A tyrosine on a helix of dihydroneopterin aldolase, a folate biosynthesis enzyme here taken from Gammaproteobacteria, lies at the heart of the site addressed by this nanobody. Around it are a second helix and loops bearing both acidic and basic side chains. The structures and outcomes that follow come from modelling, and experiments might show different effects on binding.

The target sequence is: MTKTAITSLQIRQLELRVHLGWPDIERQHEQTVLLDADIFFPAPPKACTTDHLDDTLCYSALINALREYLQTRKFHLIEHLTHEIYQLIRSHLPVKSHLTVRVTKHPEIQGLTGGIQFSYSDD

The starting nanobody is: EVQLVESGGGVVQPGGSLRLSCAASGSSVEARLLAWYRQAPGKQRELVALIFRNGRPSSADSVKGRFTISRVNAKDTVYLQMNSLRPEDTALYYCYMYIASEGILRPYWGQGTLVTVSS

Folding the sequences together gives this model.
């Protein structure tokens, strides 16, 4: 019986500064959203045994690319923002990896203490 | 070893056009993300345009309608067509590719090509 280890890399609570909102005034000012991402690899990265930086995902490059991309545009809807973040992360991943992206915003709505989160995931 | 080769920079008058090109050299490379960045003197580097892994192009709002990124024939060659150039477009332009190598994706940067927009 052969069983490959399940390996994942998770981005937890990454603060991103974005221009987001349907009303123009909300969108004109930066707000902070939180990114959570779960990346499941198709096989354990070579870095698990080699301890070499080149043998795994460069999450610093990914996070820098995210911030640089988000600064180039404004977004109306969290659904679109989340989809764009998904596409950028997907572009940094191996073909057969599984990706889930969740983005949380905190609109000022009475009683809504945990914010609004939209999730976009591979099947 | 992958190397990025950029060309097409130069001096142009306001309202003019330039086309930058960048090609990856090396055997069996597959670019997953293709982009152009720029850095003006005293400013932060900024992303100008990119092509996602799925082939969809996207340009920054600051250049939308004037700059178009494109990819040729599924090769690892990327162009930036720059029209209606303005003095504020003066910058060093960098090619960026995120390329698969031995099952892991790695970033590569070009050396940069200078674009100067002045009379």
């Amino acid at each position: 019986m052969t069983k490959t280890a399940i390996t994942s890399l998770q981005i937890r609570q990454l603060e991103l500064r974005v221009h987001l909102g349907w009303p123009d005034i909300e969108r004109q000012h930066e707000q902070t959203v939180l990114l959570d991402a779960d990346i499941f690899f198709p096989a354990p990265p070579k870095a698990c045994t080699t301890d070499h930086l080149d043998d795994t995902l460069c999450y610093s490059a990914l996070i820098n690319a995210l911030r640089e991309y988000l600064q180039t545009r404004k977004f109306h809807l969290i659904e679109h923002l989340t989809h764009e973040i998904y596409q950028l992360i997907r572009s940094h991943l191996p073909v057969k990896s599984h990706l889930t992206v969740r983005v949380t915003k905190h609109p000022e709505i009475q009683g809504l203490t945990g914010g609004i989160q939209f999730s976009y995931s591979d099947d | 070893e992958v190397q990025l080769v950029e060309s097409g920079g130069g001096v142009v008058q306001p309202g003019g056009s330039l086309r930058l090109s960048c090609a990856a050299s090396g055997s069996s490379v597959e670019a997953r993300l293709l982009a152009w960045y720029r850095q003006a003197p005293g400013k932060q580097r900024e992303l100008v345009a990119l092509i996602f892994r799925n082939g969809r192009p996207s340009s920054a709002d600051s250049v939308k309608g004037r700059f178009t990124i494109s990819r040729v024939n599924a090769k690892d060659t990327v162009y930036l067509q720059m029209n209606s150039l303005r003095p504020e477009d003066t910058a060093l332009y960098y090619c960026y590719m995120y390329i698969a190598s031995e099952g892991i994706l790695r970033p590569y940067w070009g050396q940069g090509t200078l674009v100067t927009v002045s009379s």

Numbering runs sequentially along each chain and follows no antibody scheme. In the starting model, that tyrosine, Tyr69, meets the binder's Leu47, Leu50 and Phe52. The nanobody's framework also engages target Glu68 and Thr72, while its three CDR loops share the helix running from Glu84 to His92. Each trial makes one replacement in the template, meaning the best design so far, and is compared with it.

The first trial, F52Y in CDR2, gives a far poorer predicted binder. The template's Phe52 nestles among target Tyr69, Gln87 and Leu88, where the two helices meet, but with tyrosine the complex has no reliable modelled arrangement. The only addition is a hydroxyl, which suggests that this niche lacks either room or a suitable partner for it. Phe52 stays.

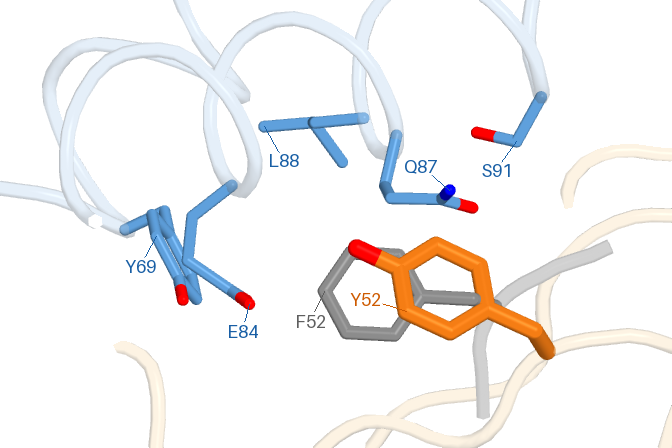
F52Y beside target Tyr69, Gln87 and Leu88, with the old side chain gray, the new one orange and the target's residues blue. Only one of the repeated predictions is pictured each time, with dashes for its possible hydrogen bonds; the text counts only contacts that most of the models share.

With S28T in CDR1, the design is neither a better nor a poorer predicted binder. Neither serine nor threonine makes lasting contact with the target, so the extra methyl group presumably has nothing to act on. The template is unchanged.

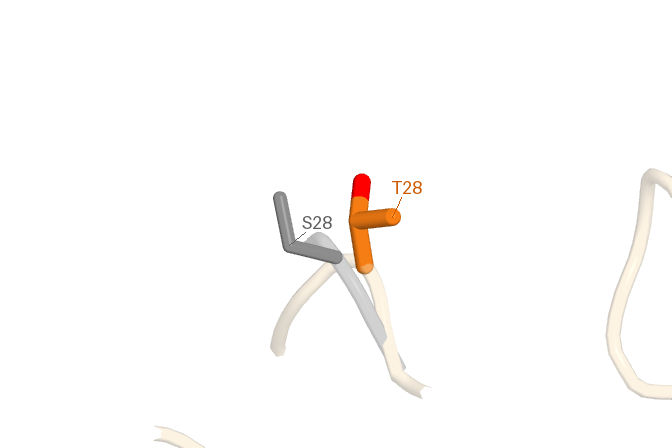
S28T, with no target residue near enough to be drawn.

F52R yields a far poorer predicted binder. The contacts of Phe52 with target Tyr69, Gln87 and Leu88 again give way to an uncertain placement of the nanobody. Arginine trades a flat hydrocarbon ring for a flexible, charged chain that is costly to bury. Taken with the tyrosine result, this points to a need for a snug, nonpolar side chain, and phenylalanine is retained.

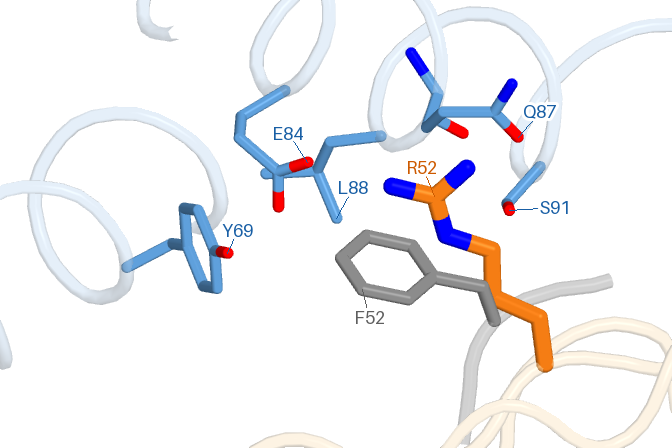
F52R, laid onto the earlier design's pose, near target Tyr69, Glu84, Gln87 and Leu88.

Two residues further along CDR2, N54V makes a far poorer predicted binder. The binder's Asn54 hydrogen-bonds to target Gln87, whereas the valine variant cannot be placed with confidence. That leaves no contacts from which to read a cause. Valine branches next to the backbone and may disfavor a loop shape that asparagine adopts easily, so the lost bond need not be responsible. The replacement is dropped.

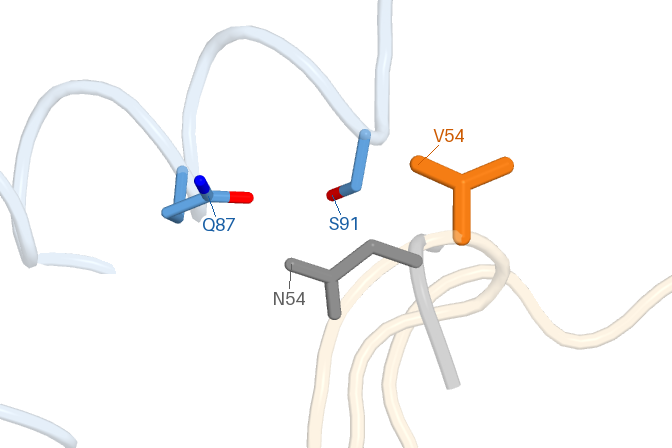
N54V next to target Gln87 and Ser91.

A far poorer predicted binder results from L50H, at the base of CDR2. Leu50 rests against the ring of target Tyr69, and with histidine in its place no dependable binding geometry emerges. A rigid, polar imidazole is probably a poor substitute for leucine in this hydrophobic patch. The template keeps Leu50.

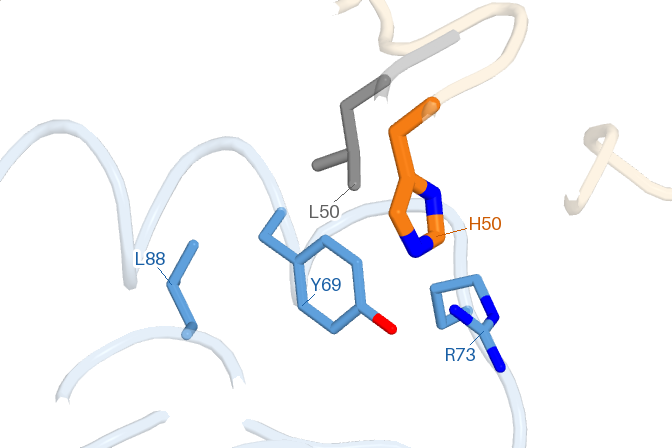
L50H among target Tyr69, Arg73 and Leu88.

The CDR2 replacement S58H produces a better predicted binder. Ser58 offered a hydrogen bond to target Arg73; His58 instead lies against Tyr69 and Arg73 and hydrogen-bonds to Thr72. Nearby, binder Asp61 gains contact with Thr72, although the backbone of binder Ser59 loses its bond to Arg73. Histidine seems to suit this partly polar spot because its ring can cover surface and form a hydrogen bond at once. This design becomes the template.

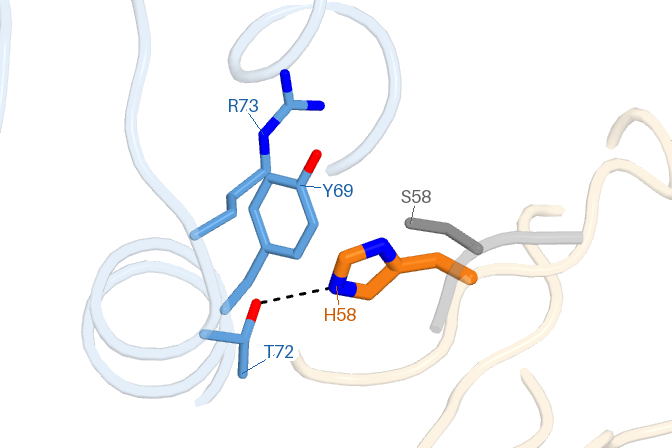
S58H with target Tyr69, Thr72 and Arg73.

R53T, also in CDR2, is a better predicted binder than the His58 template. Binder Arg53 touched target Ser91 and Val95, but held its positive charge close to target Arg90. Thr53 preserves the backbone hydrogen bond to Ser91 and sits against both Ser91 and Arg90, while binder Arg32 gains a bond to the Arg90 backbone. Relief of charge repulsion is the likeliest explanation, and Thr53 is carried forward.

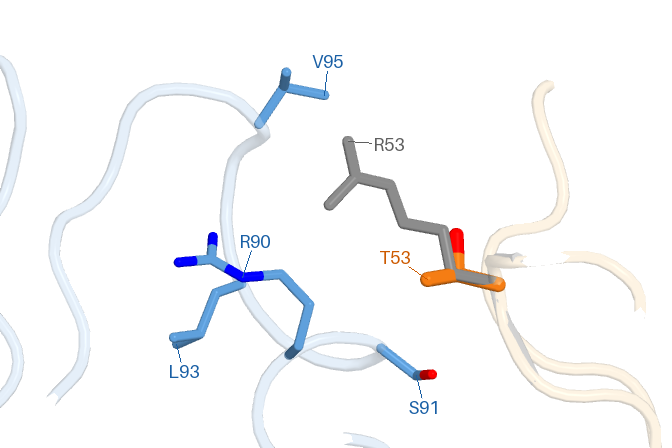
R53T near target Arg90, Ser91, Leu93 and Val95.

In CDR3, Y98G leaves the design a poorer predicted binder. Tyr98 leans on target His92, and glycine has no side chain to maintain that contact. The surroundings adjust: binder Leu33 exchanges target Leu88 for His92, Glu102 pairs with target Lys46, and Ile104 reaches target Asp55, while binder Thr53 and Leu105 lose contact with Arg90 and Leu93, respectively. The gains apparently cannot make up for the missing ring, so Tyr98 remains.

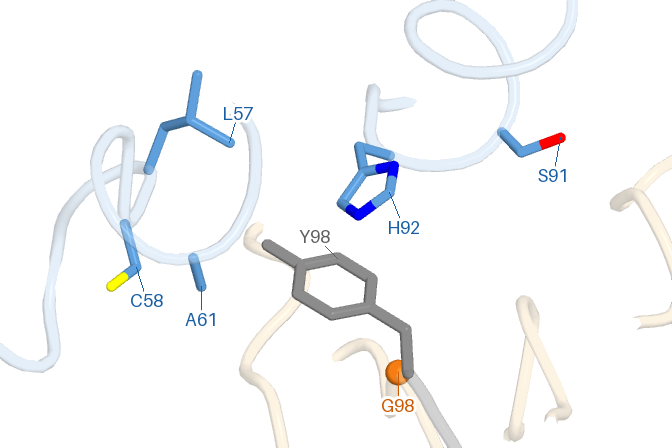
Y98G facing target Cys58, Ala61 and His92.

I104L, further along CDR3, is about as good a predicted binder as the template. Isoleucine only grazes target Asp54 and Asp55, and leucine only grazes Asp54. Binder Tyr98 gains a hydrogen bond to the target's Cys58 backbone as binder Leu105 leaves Leu93. Swapping one hydrophobic isomer for another at this acidic fringe seems to matter little, and it is not adopted.

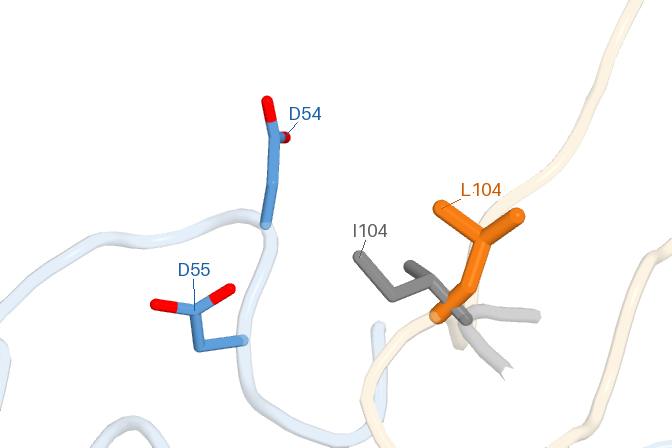
I104L beside target Asp54 and Asp55.

Back in CDR2, N54S gives a comparable predicted binder. The shorter serine is scarcely in touch with target Gln87, and the hydrogen bond made by asparagine disappears. That bond therefore looks dispensable in this template, which keeps Asn54.

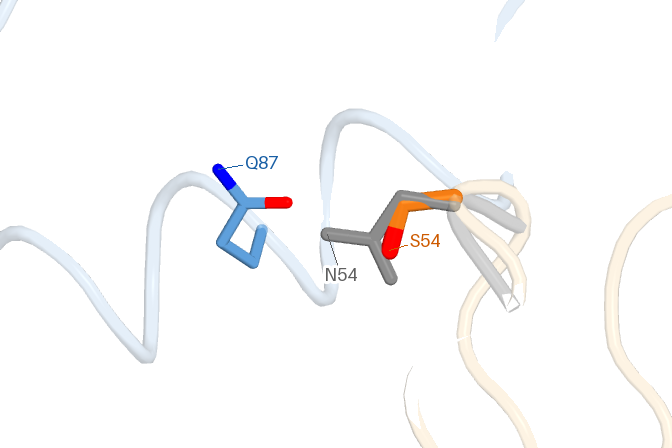
N54S opposite target Gln87.

The design carrying L33N in CDR1 is an essentially equivalent predicted binder. Leu33 contacts target Leu88 and Ser91, whereas asparagine keeps only Ser91. Binder Thr53 and Tyr96 gain hydrogen bonds to target Ser91 and His92, respectively, and binder Ala100 meets Leu93. Against this, binder Arg32 loses its bonds to the target backbone and Thr53 parts from Arg90. These changes may roughly cancel, and Leu33 is kept.

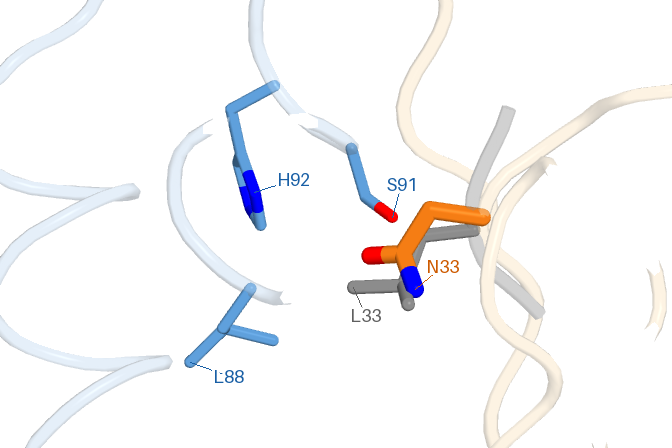
L33N alongside target Leu88, Ser91 and His92.

A better predicted binder comes from L105Q in CDR3. Leu105 lay against target Leu93 and Pro94; Gln105 instead contacts Asp54 and Thr56 on a different loop, and its backbone hydrogen-bonds to that of Asp54. Binder Arg32 switches a backbone partner from Arg90 to His92, Leu33 reaches His92, and Thr53 adds a bond to Ser91. Some contacts lapse, namely binder Thr53 with Arg90 and binder Pro107 with Cys58. Because the new bond at position 105 joins two backbones, glutamine probably helps indirectly, letting CDR3 settle against a polar loop. The variant becomes the template.

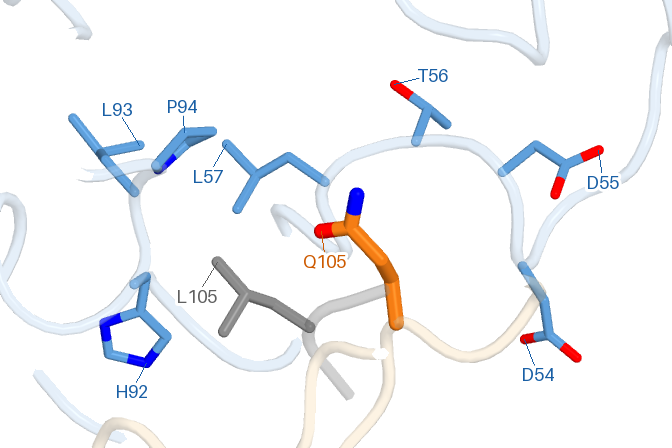
L105Q with target Asp54, Thr56, Leu93 and Pro94.

Next door, R106K makes the design no better and no poorer a predicted binder. Lysine reproduces both the close contact and the salt bridge that arginine makes with target Asp54. Either positive side chain appears adequate, and the template retains Arg106.

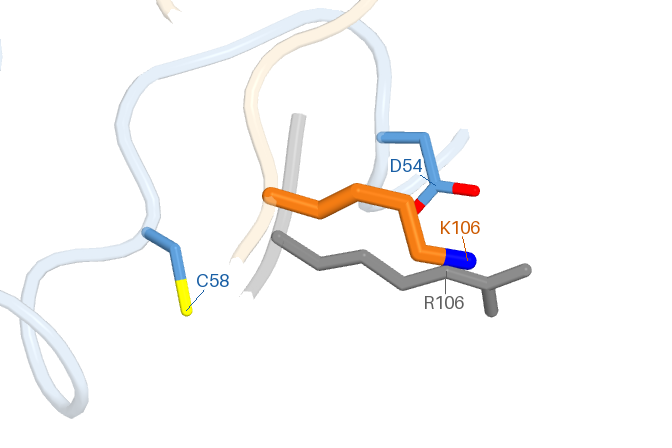
R106K near target Asp54 and Cys58.

Y98G, now made in the Gln105 template, is again a poorer predicted binder. Here Tyr98 touches target Cys58, Ala61 and His92 and hydrogen-bonds to the Cys58 backbone, all of which glycine forfeits. Binder Arg32 also loses its bond to His92, Leu33 leaves Leu88, and the salt bridge from binder Glu102 to target Lys46 breaks. Binder Arg56 ends up near the like-charged target Arg73. The tyrosine seems to brace its surroundings as well as make contacts of its own, and it stays.

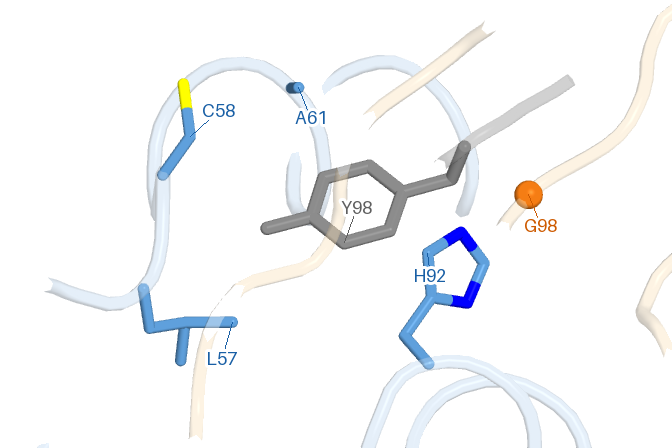
Y98G with target Leu57, Cys58, Ala61 and His92.

N54Q in CDR2 is a predicted binder on a par with the template. Glutamine, longer by a methylene group, preserves the hydrogen bond to target Gln87. Binder Thr53 gains a bond to the Ser91 backbone, while Leu33 slips away from target His92. The added reach brings no evident benefit and is not carried forward.

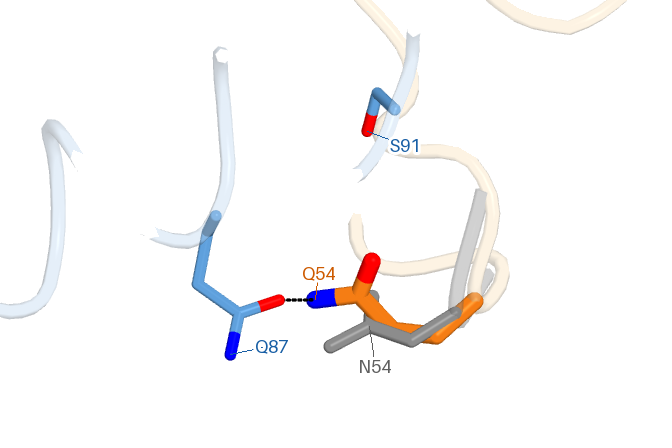
N54Q beside target Gln87 and Ser91.

With N54M, the design is likewise a similar predicted binder. Methionine gives up the bond to target Gln87 and finds no persistent contact, while binder Thr53 and Leu33 shift as they did with glutamine. Since serine, glutamine and methionine are all tolerated, neither polarity nor length seems critical. Valine's branched shape remains a plausible reason for its result, although it was tested in an earlier template. Asn54 is left in place.

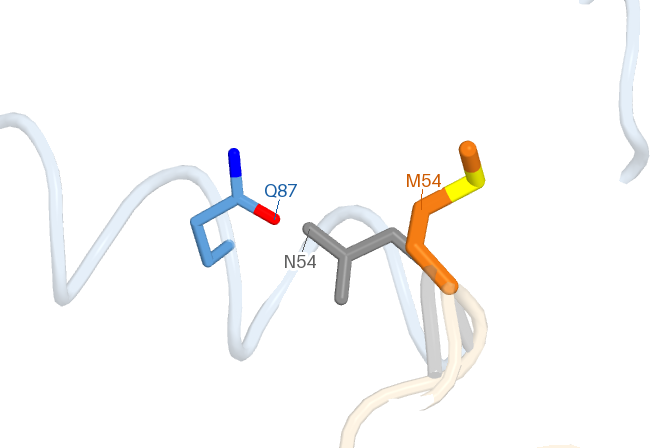
N54M opposite target Gln87.

Y98M in CDR3 gives a far poorer predicted binder. Methionine still reaches target His92, but lacks the tyrosine's contacts with Cys58 and Ala61 and its hydrogen bond to the Cys58 backbone. Binder Leu33 loses Leu88 and His92, and binder Arg32 moves its bond from the His92 backbone to that of Arg90, bringing like charges together. Binder Tyr96 gains a bond to His92. Hydrophobic bulk alone appears unable to replace tyrosine, though the contacts do not clearly explain why methionine fares worse than glycine. The template stands.

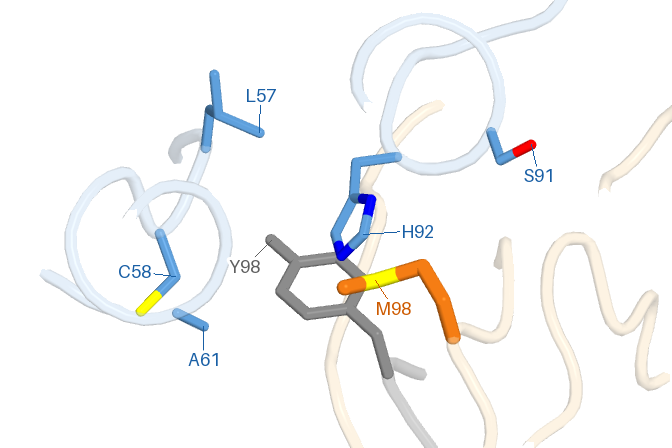
Y98M among target Cys58, Ala61, Ser91 and His92.

The best design overall combines S58H, R53T and L105Q. It is a far better predicted binder than the starting nanobody, and its interface is modelled with confidence.

Its sequence is: EVQLVESGGGVVQPGGSLRLSCAASGSSVEARLLAWYRQAPGKQRELVALIFTNGRPHSADSVKGRFTISRVNAKDTVYLQMNSLRPEDTALYYCYMYIASEGIQRPYWGQGTLVTVSS

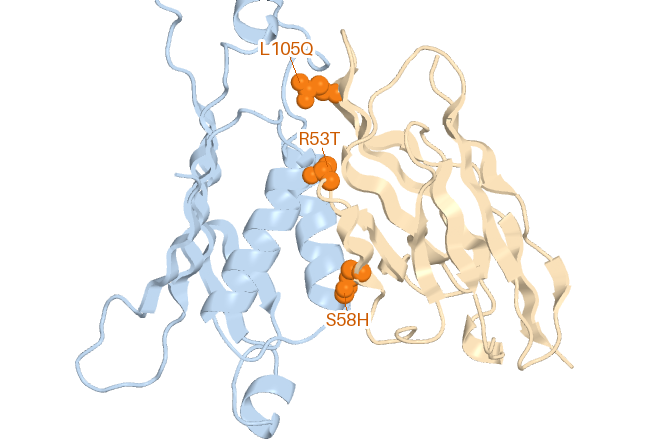
The whole final complex, with the target pale blue, the binder pale orange and the side chains that differ from the start shown as orange spheres.

The predictions favor a binder that covers target Tyr69 and Leu88 with closely fitting nonpolar groups, supplied here by Leu50 and Phe52, and that bridges target Cys58, Ala61 and His92 with Tyr98. Around this core they favor polar side chains: histidine at binder position 58 against Tyr69, Thr72 and Arg73, a small neutral threonine at 53 beside Arg90 and Ser91, and glutamine at 105 along the loop bearing Asp54 and Thr56. Binder Tyr37 bonds to Glu68, and Arg56, Glu102 and Arg106 pair with target Glu84, Lys46 and Asp54, respectively, though the value of these interactions was not isolated. Binder positions 28, 33 and 104 tolerate the replacements tried, position 106 accepts lysine, and position 54 accepts several side chains that do not branch next to the backbone. The models argue against added polarity or charge at binder positions 50 and 52, valine at 54, loss of the tyrosine at 98, and a positive charge at 53 facing the target's Arg90.